Side-chain replacements in a minibinder against TrmO

The target is tRNA (N6-threonylcarbamoyladenosine(37)-N6)-methyltransferase TrmO.

Target sequence: MKLYQIGTAYRSKEEMMRIEIYPRYAKGLDGIERLKKIYVLYWMHRLNEEDRKTLRAHPRGNKASPLTGVFALRSPMRPNPIGLTCVELVKRENNNLFVKGLDALDGSPVIDIKSG

Starting binder sequence: NKDDEKIEKRFNKIFSELAKEGKEEDLKTTIRQFYAAFGDSDGLTEEDINQVIKDYFKTGKIDYEFLYRR

Computed backbone of the complex, before any changes:
């Protein structure tokens, strides 16, 4: 099983992120401008292989929180550290998508995009 | 316990790396990403995030007690 990185997300002006789609995938952008919202799937690339062995999280606090499986959470530490965010599509310039609301780090690999 | 220590150790490491790189907006993103895993995202304001960052640069540590009470 193989995943392909289709682009990279970079910080941009006006609290936007710019998703640069690689030329080999550019045809996949046809018609995307009609959408107001899109889902972005990105890789949380600063986690390491040990972090991917995490299956449960037990947050600290004054409350006794139950130890919960990562699939019932949005914890970054999980077998596949995929971020999933519904974002506003502001504009497209060539192979670049400008979005608001993407909670990803600068330089995050983008794996996939789906209609919102 | 071991799961909590592991998560906080990773968060501390990523946060310190981003701070050294001068990636101020990424510090906020990292706080949101780790907080969303354990808490109510409606309880974390921009002011809370800025306070965590301010305290970090003052003390060298993330105030987890403040963060988890949100």
């Amino acid at each position: 099983m193989k995943l392909y990185q289709i682009g990279t997300a970079y910080r941009s002006k006006e609290e936007m992120m710019r998703i640069e789609i690689y030329p080999r995938y550019a045809k996949g952008l046809d018609g995307i401008e009609r959408l107001k919202k899109i889902y972005v799937l990105y890789w949380m690339h600063r986690l390491n292989e040990e972090d991917r062995k995490t299956l449960r999280a037990h947050p600290r606090g004054n409350k006794a929180s139950p130890l919960t499986g990562v699939f019932a959470l949005r914890s970054p530490m999980r077998p596949n550290p995929i971020g999933l965010t519904c974002v506003e599509l502001v504009k497209r310039e060539n192979n670049n998508l400008f979005v608001k609301g993407l909670d990803a780090l600068d330089g995050s690999p983008v794996i996939d995009i789906k209609s919102g | 316990n071991k799961d909590d220590e592991k998560i906080e150790k990773r968060f501390n490491k990523i946060f310190s790396e981003l701070a050294k790189e001068g990636k101020e907006e990424d510090l906020k993103t990292t706080i949101r990403q780790f907080y969303a895993a354990f808490g109510d995202s409606d309880g974390l304001t921009e002011e809370d995030i800025n306070q965590v960052i301010k305290d970090y640069f003052k003390t060298g540590k993330i105030d987890y007690e403040f963060l988890y009470r949100r």

All structures here are computer models, and every effect on binding is predicted from them rather than measured.

1. Phe38 to Ile, predicted binding outlook: likely negative. In the starting design, the first baseline, this loop residue rests against target Pro59. Isoleucine lies against target Arg60 instead and makes a backbone hydrogen bond with it, while binder Asp40 gains a salt bridge to the same arginine. These gains do not explain the decline, though a β-branched side chain may fit the loop less well than a ring. Phe38 stays.

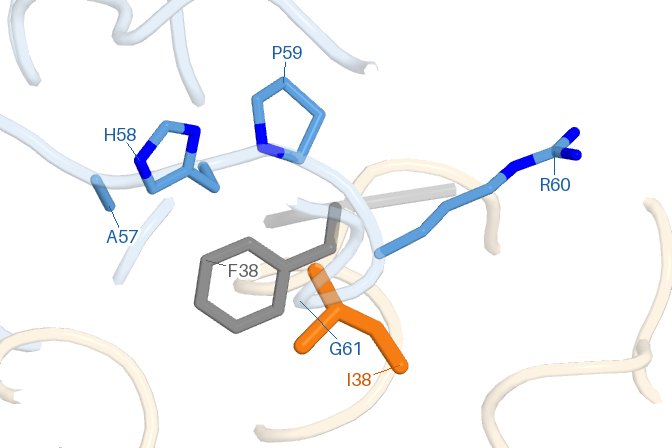
Phe38 to Ile, with the old side chain in gray, the new one in orange and target residues Ala57 through Gly61 in blue. In every panel, a dashed line is a polar contact in that particular model; the text follows the consensus of the predictions, so the two can differ.

2. With Asp26 to Ser, the binder is predicted to grip the target far worse. Asp26, on helix 2, forms a salt bridge with target Arg11, touches Leu105 and Asp106, and hydrogen-bonds to the Asp106 backbone. The mutant cannot be placed reliably on the target. Serine is shorter and uncharged, so it probably cannot hold both sides of this site.

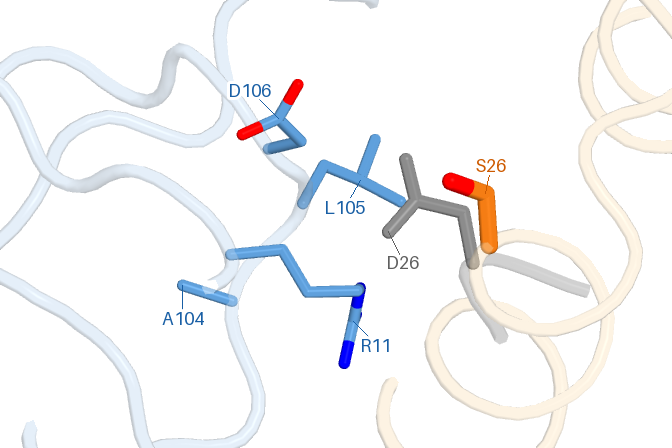
Asp26 to Ser beside target Arg11, Ala104, Leu105 and Asp106.

3. The computed effect of Asp4 to Glu, Lys23 to Met, Arg32 to Ala and Glu65 to Arg is strongly unfavorable. In the baseline, loop residue Lys23 pairs with target Asp106 and Arg32 leans on target Asp103, while Asp4 only grazes the target and Glu65 has no lasting contact. No dependable complex emerges. Removing two positive side chains beside target aspartates is a plausible cause, but neither is tested alone.

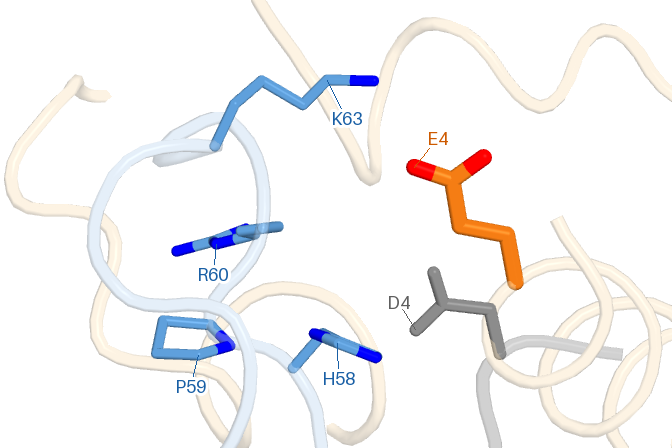
Asp4 to Glu near target His58, Pro59, Arg60 and Lys63.

4. With Asp4 to Pro, Gln33 to Phe, Ala37 to Ser and Phe38 to Leu in place, predicted binding is about the same as for the baseline. On helix 2, position 33 trades a hydrogen bond to the target Asp103 backbone for nonpolar contact with Met44 and Leu105. Pro4, Ser37 and Leu38 touch target Lys63, Ser75 and Arg60, respectively. The binder shifts, and its Arg10 loses target Leu47 and Asn48. Gains and losses appear to cancel, and the mutant is not kept.

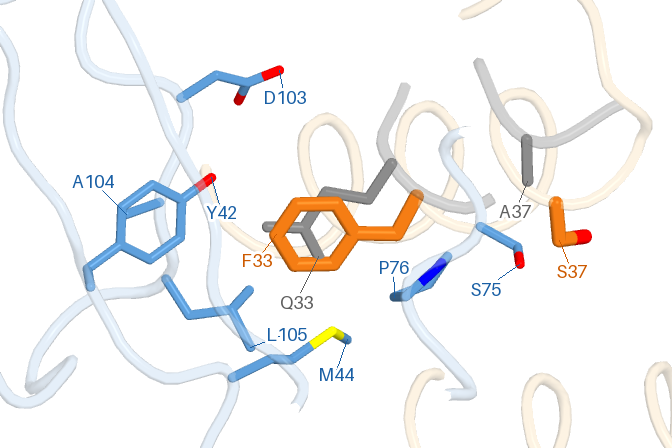
Gln33 to Phe and Ala37 to Ser, with target Met44, Ser75, Asp103 and Leu105.

5. Ile14 to Ser, predicted binding outlook: likely negative. Ile14, on helix 1, lies against target Arg46, whereas serine makes no consistent contact. Binder Arg10 also loses its hydrogen bond to target Asn48. Arginine has a hydrocarbon stem beneath its charged tip, and a nonpolar neighbor probably covers it better than a small polar one.

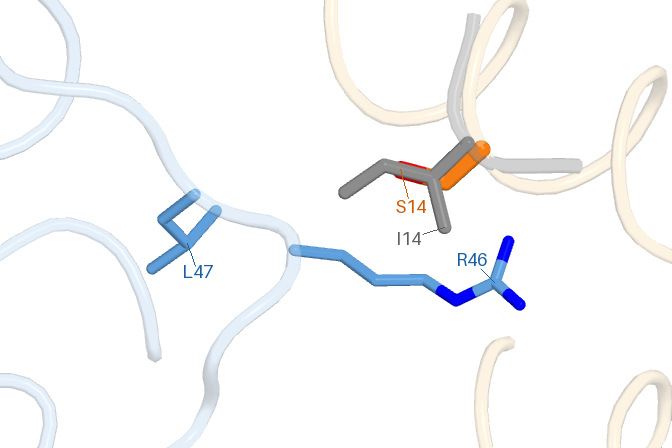
Ile14 to Ser next to target Arg46 and Leu47.

6. With Glu24 to Ile, the binder is expected to grip the target about the same. Neither side chain engages the target from this helix 2 position, which probably explains the indifference. Binder Asp4 picks up a hydrogen bond to the target His58 backbone without evident benefit. Glu24 stays.

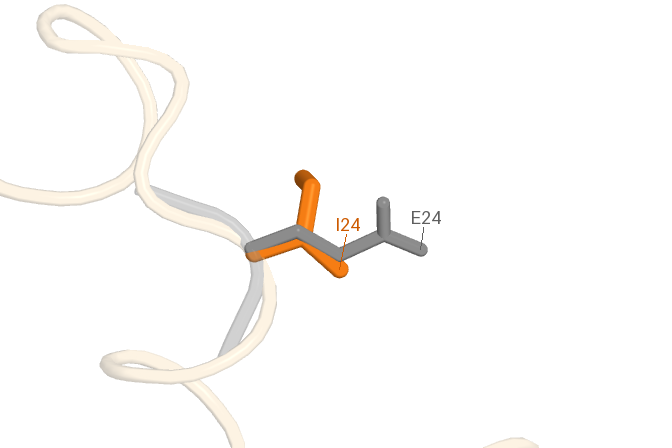
Glu24 to Ile, with no target residue near enough to draw.

7. The predicted effect of Tyr68 to Gln on binding is favorable. The tyrosine on helix 4 rests on target Arg60, whereas glutamine meets Gly61 and hydrogen-bonds to its backbone. Glycine leaves the main chain accessible, which may suit a slender amide. Elsewhere, binder Asp42 gains a hydrogen bond to target Arg60, and binder Arg10 loses one to target Asn48. This mutant becomes the baseline.

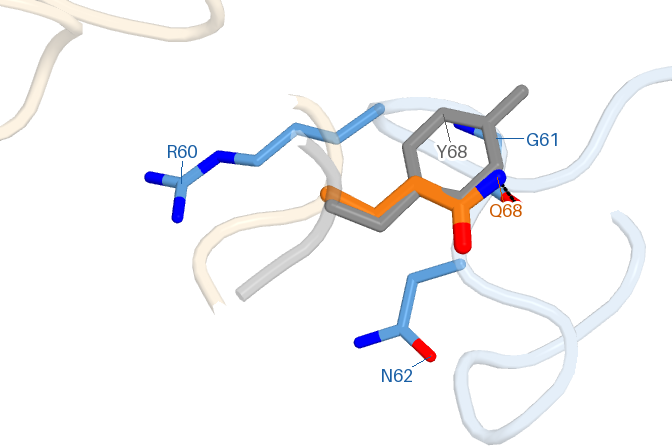
Tyr68 to Gln beside target Arg60, Gly61 and Asn62.

8. With Lys6 to Tyr and Thr29 to Val in place, modelled binding is stronger than for the baseline. On helix 1, Lys6 only brushes target Glu50 and Met77; tyrosine settles against both and hydrogen-bonds to the side chain and backbone of target Asp51. On helix 2, valine gives up threonine's hydrogen bond to target Arg11 but still covers Asp103, Ala104 and Leu105. Binder Arg32 gains a salt bridge to target Asp103, as binder Glu17 loses one to target Arg46. Tyrosine's fuller fit may help, but the two effects cannot be separated. Both replacements carry forward.

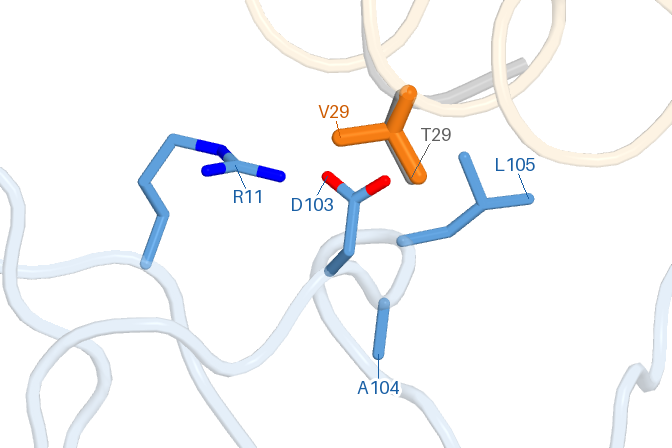
Thr29 to Val with target Arg11, Asp103, Ala104 and Leu105.

9. Phe34 to Tyr, predicted binding outlook: likely negative. Phe34, on helix 2, sits on target Pro76 and Met77. Tyrosine leaves them for target Arg60, and binder Tyr6 also loses touch with target Met77. The only addition is a hydroxyl, which suggests that this nonpolar patch has no room or partner for one.

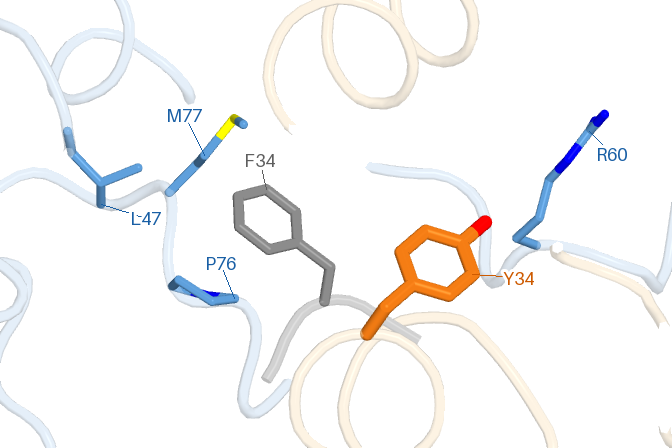
Phe34 to Tyr among target Leu47, Arg60, Pro76 and Met77.

10. With Arg10 to Glu, Glu25 to Lys, Ala36 to Asp and Ala37 to Leu, the binder is predicted to grip the target worse. On helix 1, Arg10's salt bridge to target Asp51 gives way to two neighboring negative charges. Lys25 pairs with target Glu15, Asp36 skims target Arg74, and Leu37 reaches target Pro59, Leu73 and Ser75. Repulsion at position 10 may outweigh those additions, although the blame could be shared.

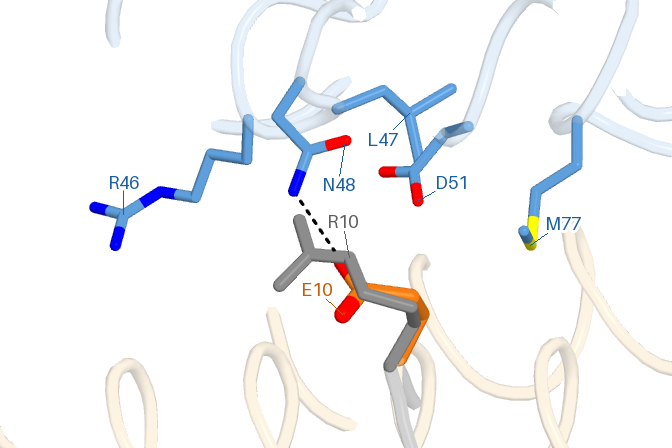
Arg10 to Glu near target Arg46, Asn48, Asp51 and Met77.

11. The computed effect of Phe38 to Tyr on binding is essentially null. In this baseline, the loop phenylalanine lies against target Arg74, and tyrosine touches that residue only faintly. The hydroxyl finds no new partner on the target, and the baseline is unchanged.

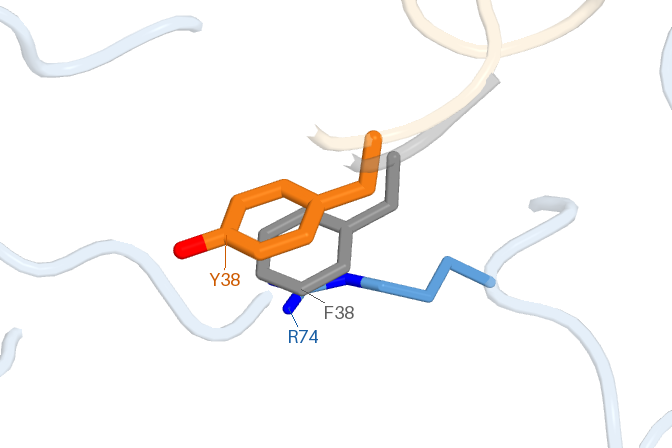
Phe38 to Tyr beside target Arg74.

12. With Asp4 to Asn and Arg10 to His in place, predicted binding is far weaker than for the baseline. Near the start of helix 1, Asn4 stays with target His58 but loses Lys63. His10 still touches target Asp51 and Met77, with a hydrogen bond in place of the Asp51 salt bridge. Binder Phe34 also comes off target Pro76 and Met77. Histidine, shorter and mostly neutral, may be a poor substitute for arginine, though Asn4 could contribute.

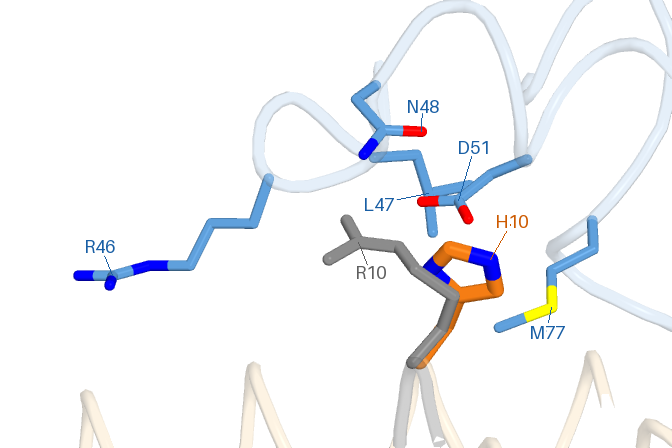
Arg10 to His with target Arg46, Asn48, Asp51 and Met77.

13. Leu18 to Ile, Thr30 to Leu, Phe38 to Tyr and Asp48 to Glu, predicted binding outlook: likely positive. Ile18, on helix 1, keeps target Arg46 and adds Leu105. From helix 2, Leu30 presses on that same leucine, which threonine scarcely reaches. Tyr38 now lies against target Pro59, Arg60 and Leu73, while position 48 on helix 3 remains out of contact. Since Tyr38 alone is neutral, better burial of target Leu105 is a reasonable explanation, perhaps together with the new loop contacts. All four enter the baseline.

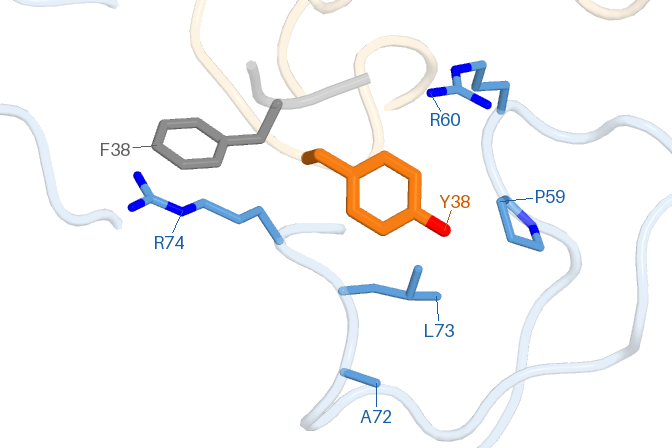
Phe38 to Tyr among target Pro59, Arg60, Leu73 and Arg74.

14. With Glu8 to Asp, Arg32 to Phe, Gln33 to Asn and Leu67 to Ala, the binder is expected to grip the target far worse. Phe32 loses arginine's salt bridge to target Asp103 and finds nothing else, although Asn33 preserves the hydrogen bond to that residue's backbone. Position 8 switches its salt bridge from target Lys63 to Arg60, and Ala67 drops a marginal contact. The lost charge at position 32 is a likely contributor, but it is not isolated.

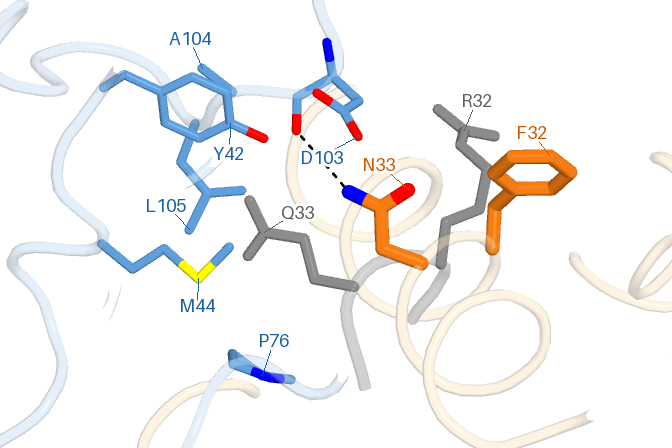
Gln33 to Asn and Arg32 to Phe near target Met44, Asp103 and Leu105.

15. The predicted effect of Ile18 to Asp, Leu30 to Phe, Tyr38 to Asp and Gln68 to Tyr is strongly unfavorable. In the baseline, Ile18 and Leu30 cover target Leu105, and Tyr38 and Gln68 meet the target loop from Pro59 to Gly61. The mutant's placement is too uncertain for its contacts to be read. Putting carboxylates at two packing positions is probably costly, and Tyr68 reverses an earlier gain.

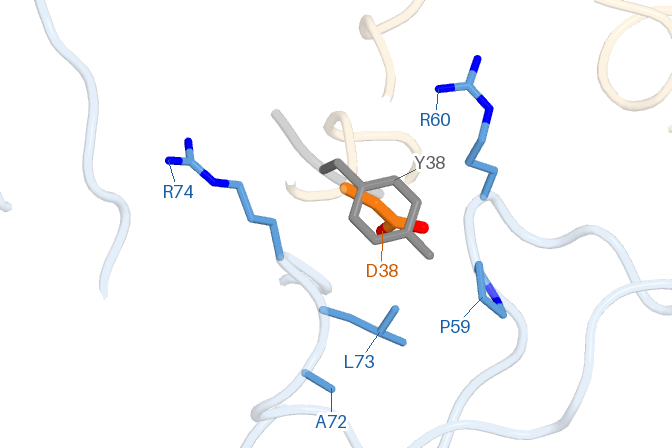
Tyr38 to Asp with target Pro59, Arg60, Leu73 and Arg74.

16. With Arg10 to Thr and Gln33 to Ile in place, modelled binding is weaker than for the baseline. Threonine hydrogen-bonds to target Asp51 but cannot form the salt bridge. Isoleucine touches target Met44 and Pro76 but lacks the amide that bonds to the Asp103 backbone. Binder Ala37 also loses its backbone bond to target Arg74. Any of these polar losses could matter.

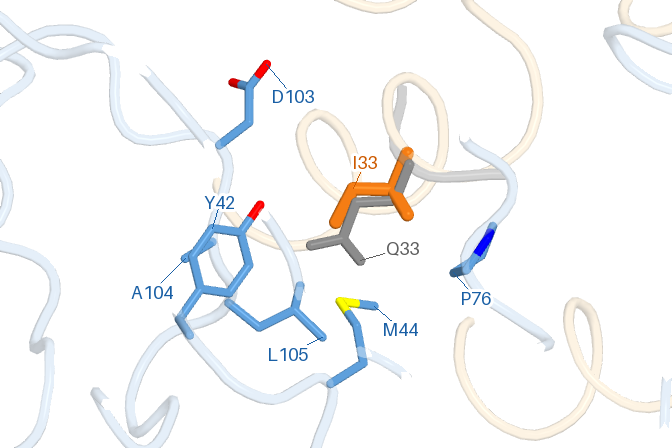
Gln33 to Ile beside target Met44, Pro76 and Asp103.

17. Phe34 to Ala and Gln68 to Phe, predicted binding outlook: likely negative. Alanine no longer reaches target Pro76 and Met77, while Phe68 keeps target Gly61 and adds Asn62. Binder Tyr6 and Leu30 lose target Met77 and Leu105, respectively. Uncovering the nonpolar patch probably hurts, as mutant 9 suggests, and a ring at position 68 may too, given mutant 7.

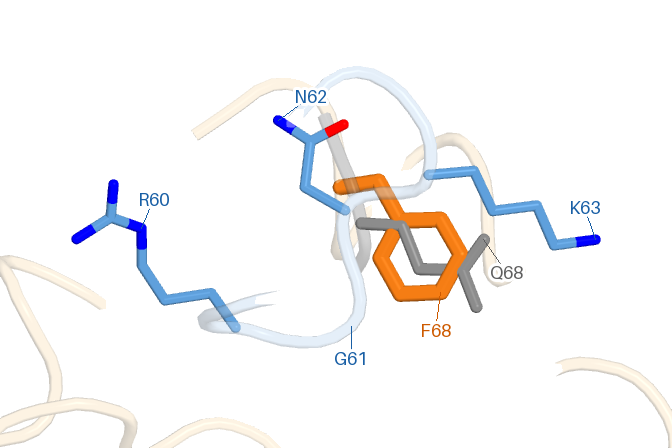
Gln68 to Phe along target Arg60, Gly61, Asn62 and Lys63.

18. With Ile7 to Gly and Asp26 to Asn, the binder is predicted to grip the target far worse. Glycine nearly abandons target Met77 and may loosen helix 1. Asparagine keeps the bond to the target Asp106 backbone but offers target Arg11 a hydrogen bond instead of a salt bridge. Alongside mutant 2, this points to a need for negative charge at position 26, although glycine's share is unknown.

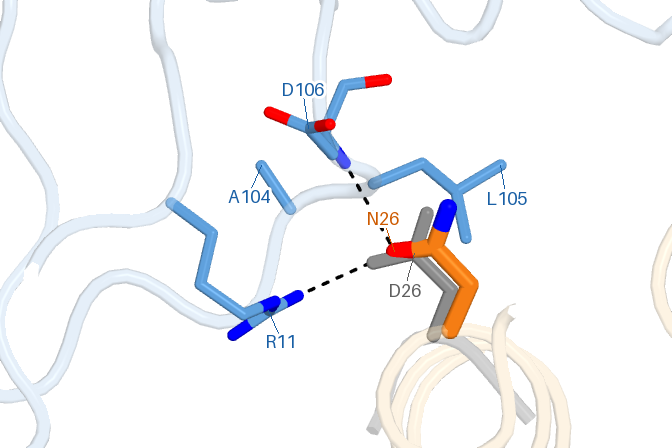
Asp26 to Asn near target Arg11, Ala104, Leu105 and Asp106.

19. The computed effect of Glu21 to Asn and Gln33 to Ile on binding is unfavorable. On helix 1, Asn21 loses glutamate's salt bridge to target Arg46. Ile33 again touches target Met44 and Pro76 without bonding to Asp103. The added nonpolar contact apparently does not repay the two polar losses, and the baseline stands.

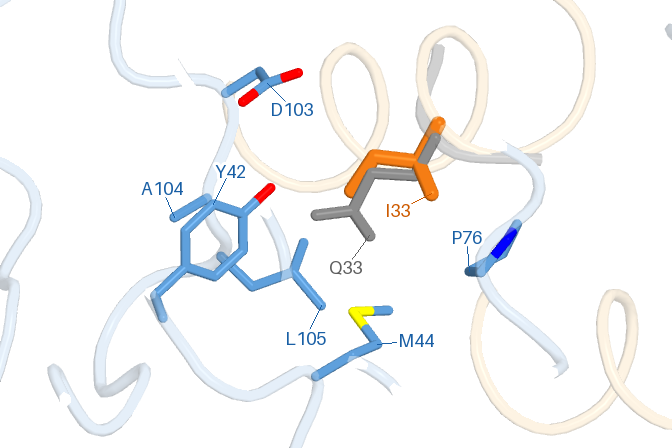
Gln33 to Ile with target Tyr42, Met44, Pro76 and Asp103.

The best design overall is mutant 13, which is confidently modelled and predicted to bind far better than the start. It carries Lys6 to Tyr, Leu18 to Ile, Thr29 to Val, Thr30 to Leu, Phe38 to Tyr, Asp48 to Glu and Tyr68 to Gln.

Final binder sequence: NKDDEYIEKRFNKIFSEIAKEGKEEDLKVLIRQFYAAYGDSDGLTEEEINQVIKDYFKTGKIDYEFLQRR

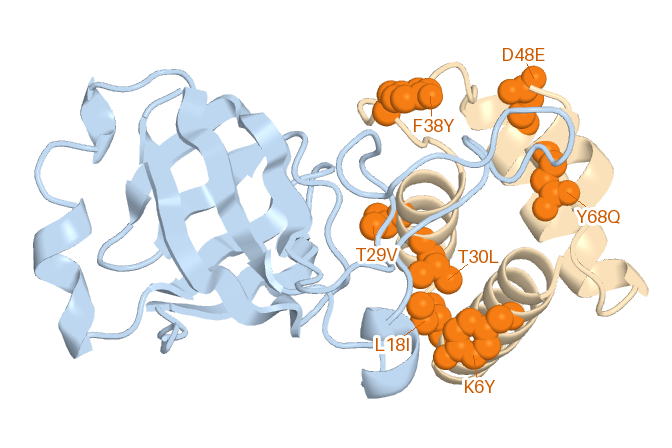
The whole final complex, with the target in pale blue, the binder in pale orange and side chains that differ from the start as orange spheres.

The predictions favor a binder that covers two nonpolar patches and matches the charges around them. Target Pro76 and Met77 take Phe34, with binder Tyr6 and Ile7 also on the methionine. Target Leu105 takes aliphatic side chains at binder positions 18, 29 and 30, and target Arg46 favors a nonpolar neighbor at position 14. Among the charge pairs, binder Asp26 with target Arg11 has the clearest support. Binder Arg10, Glu21, Lys23 and Arg32 pair with target Asp51, Arg46, Asp106 and Asp103, respectively, though their value is inferred from combined replacements. Beside target Gly61, glutamine is preferred to tyrosine at position 68.

The models argue against removing or reversing those charges, putting serine at position 14, and adding a hydroxyl to Phe34 or, probably, shrinking it. Position 38 accepts phenylalanine or tyrosine, and perhaps leucine, but fares worse with isoleucine. Glutamine, bonded to the target Asp103 backbone, is the safest choice at position 33, although phenylalanine is tolerated there in one combination.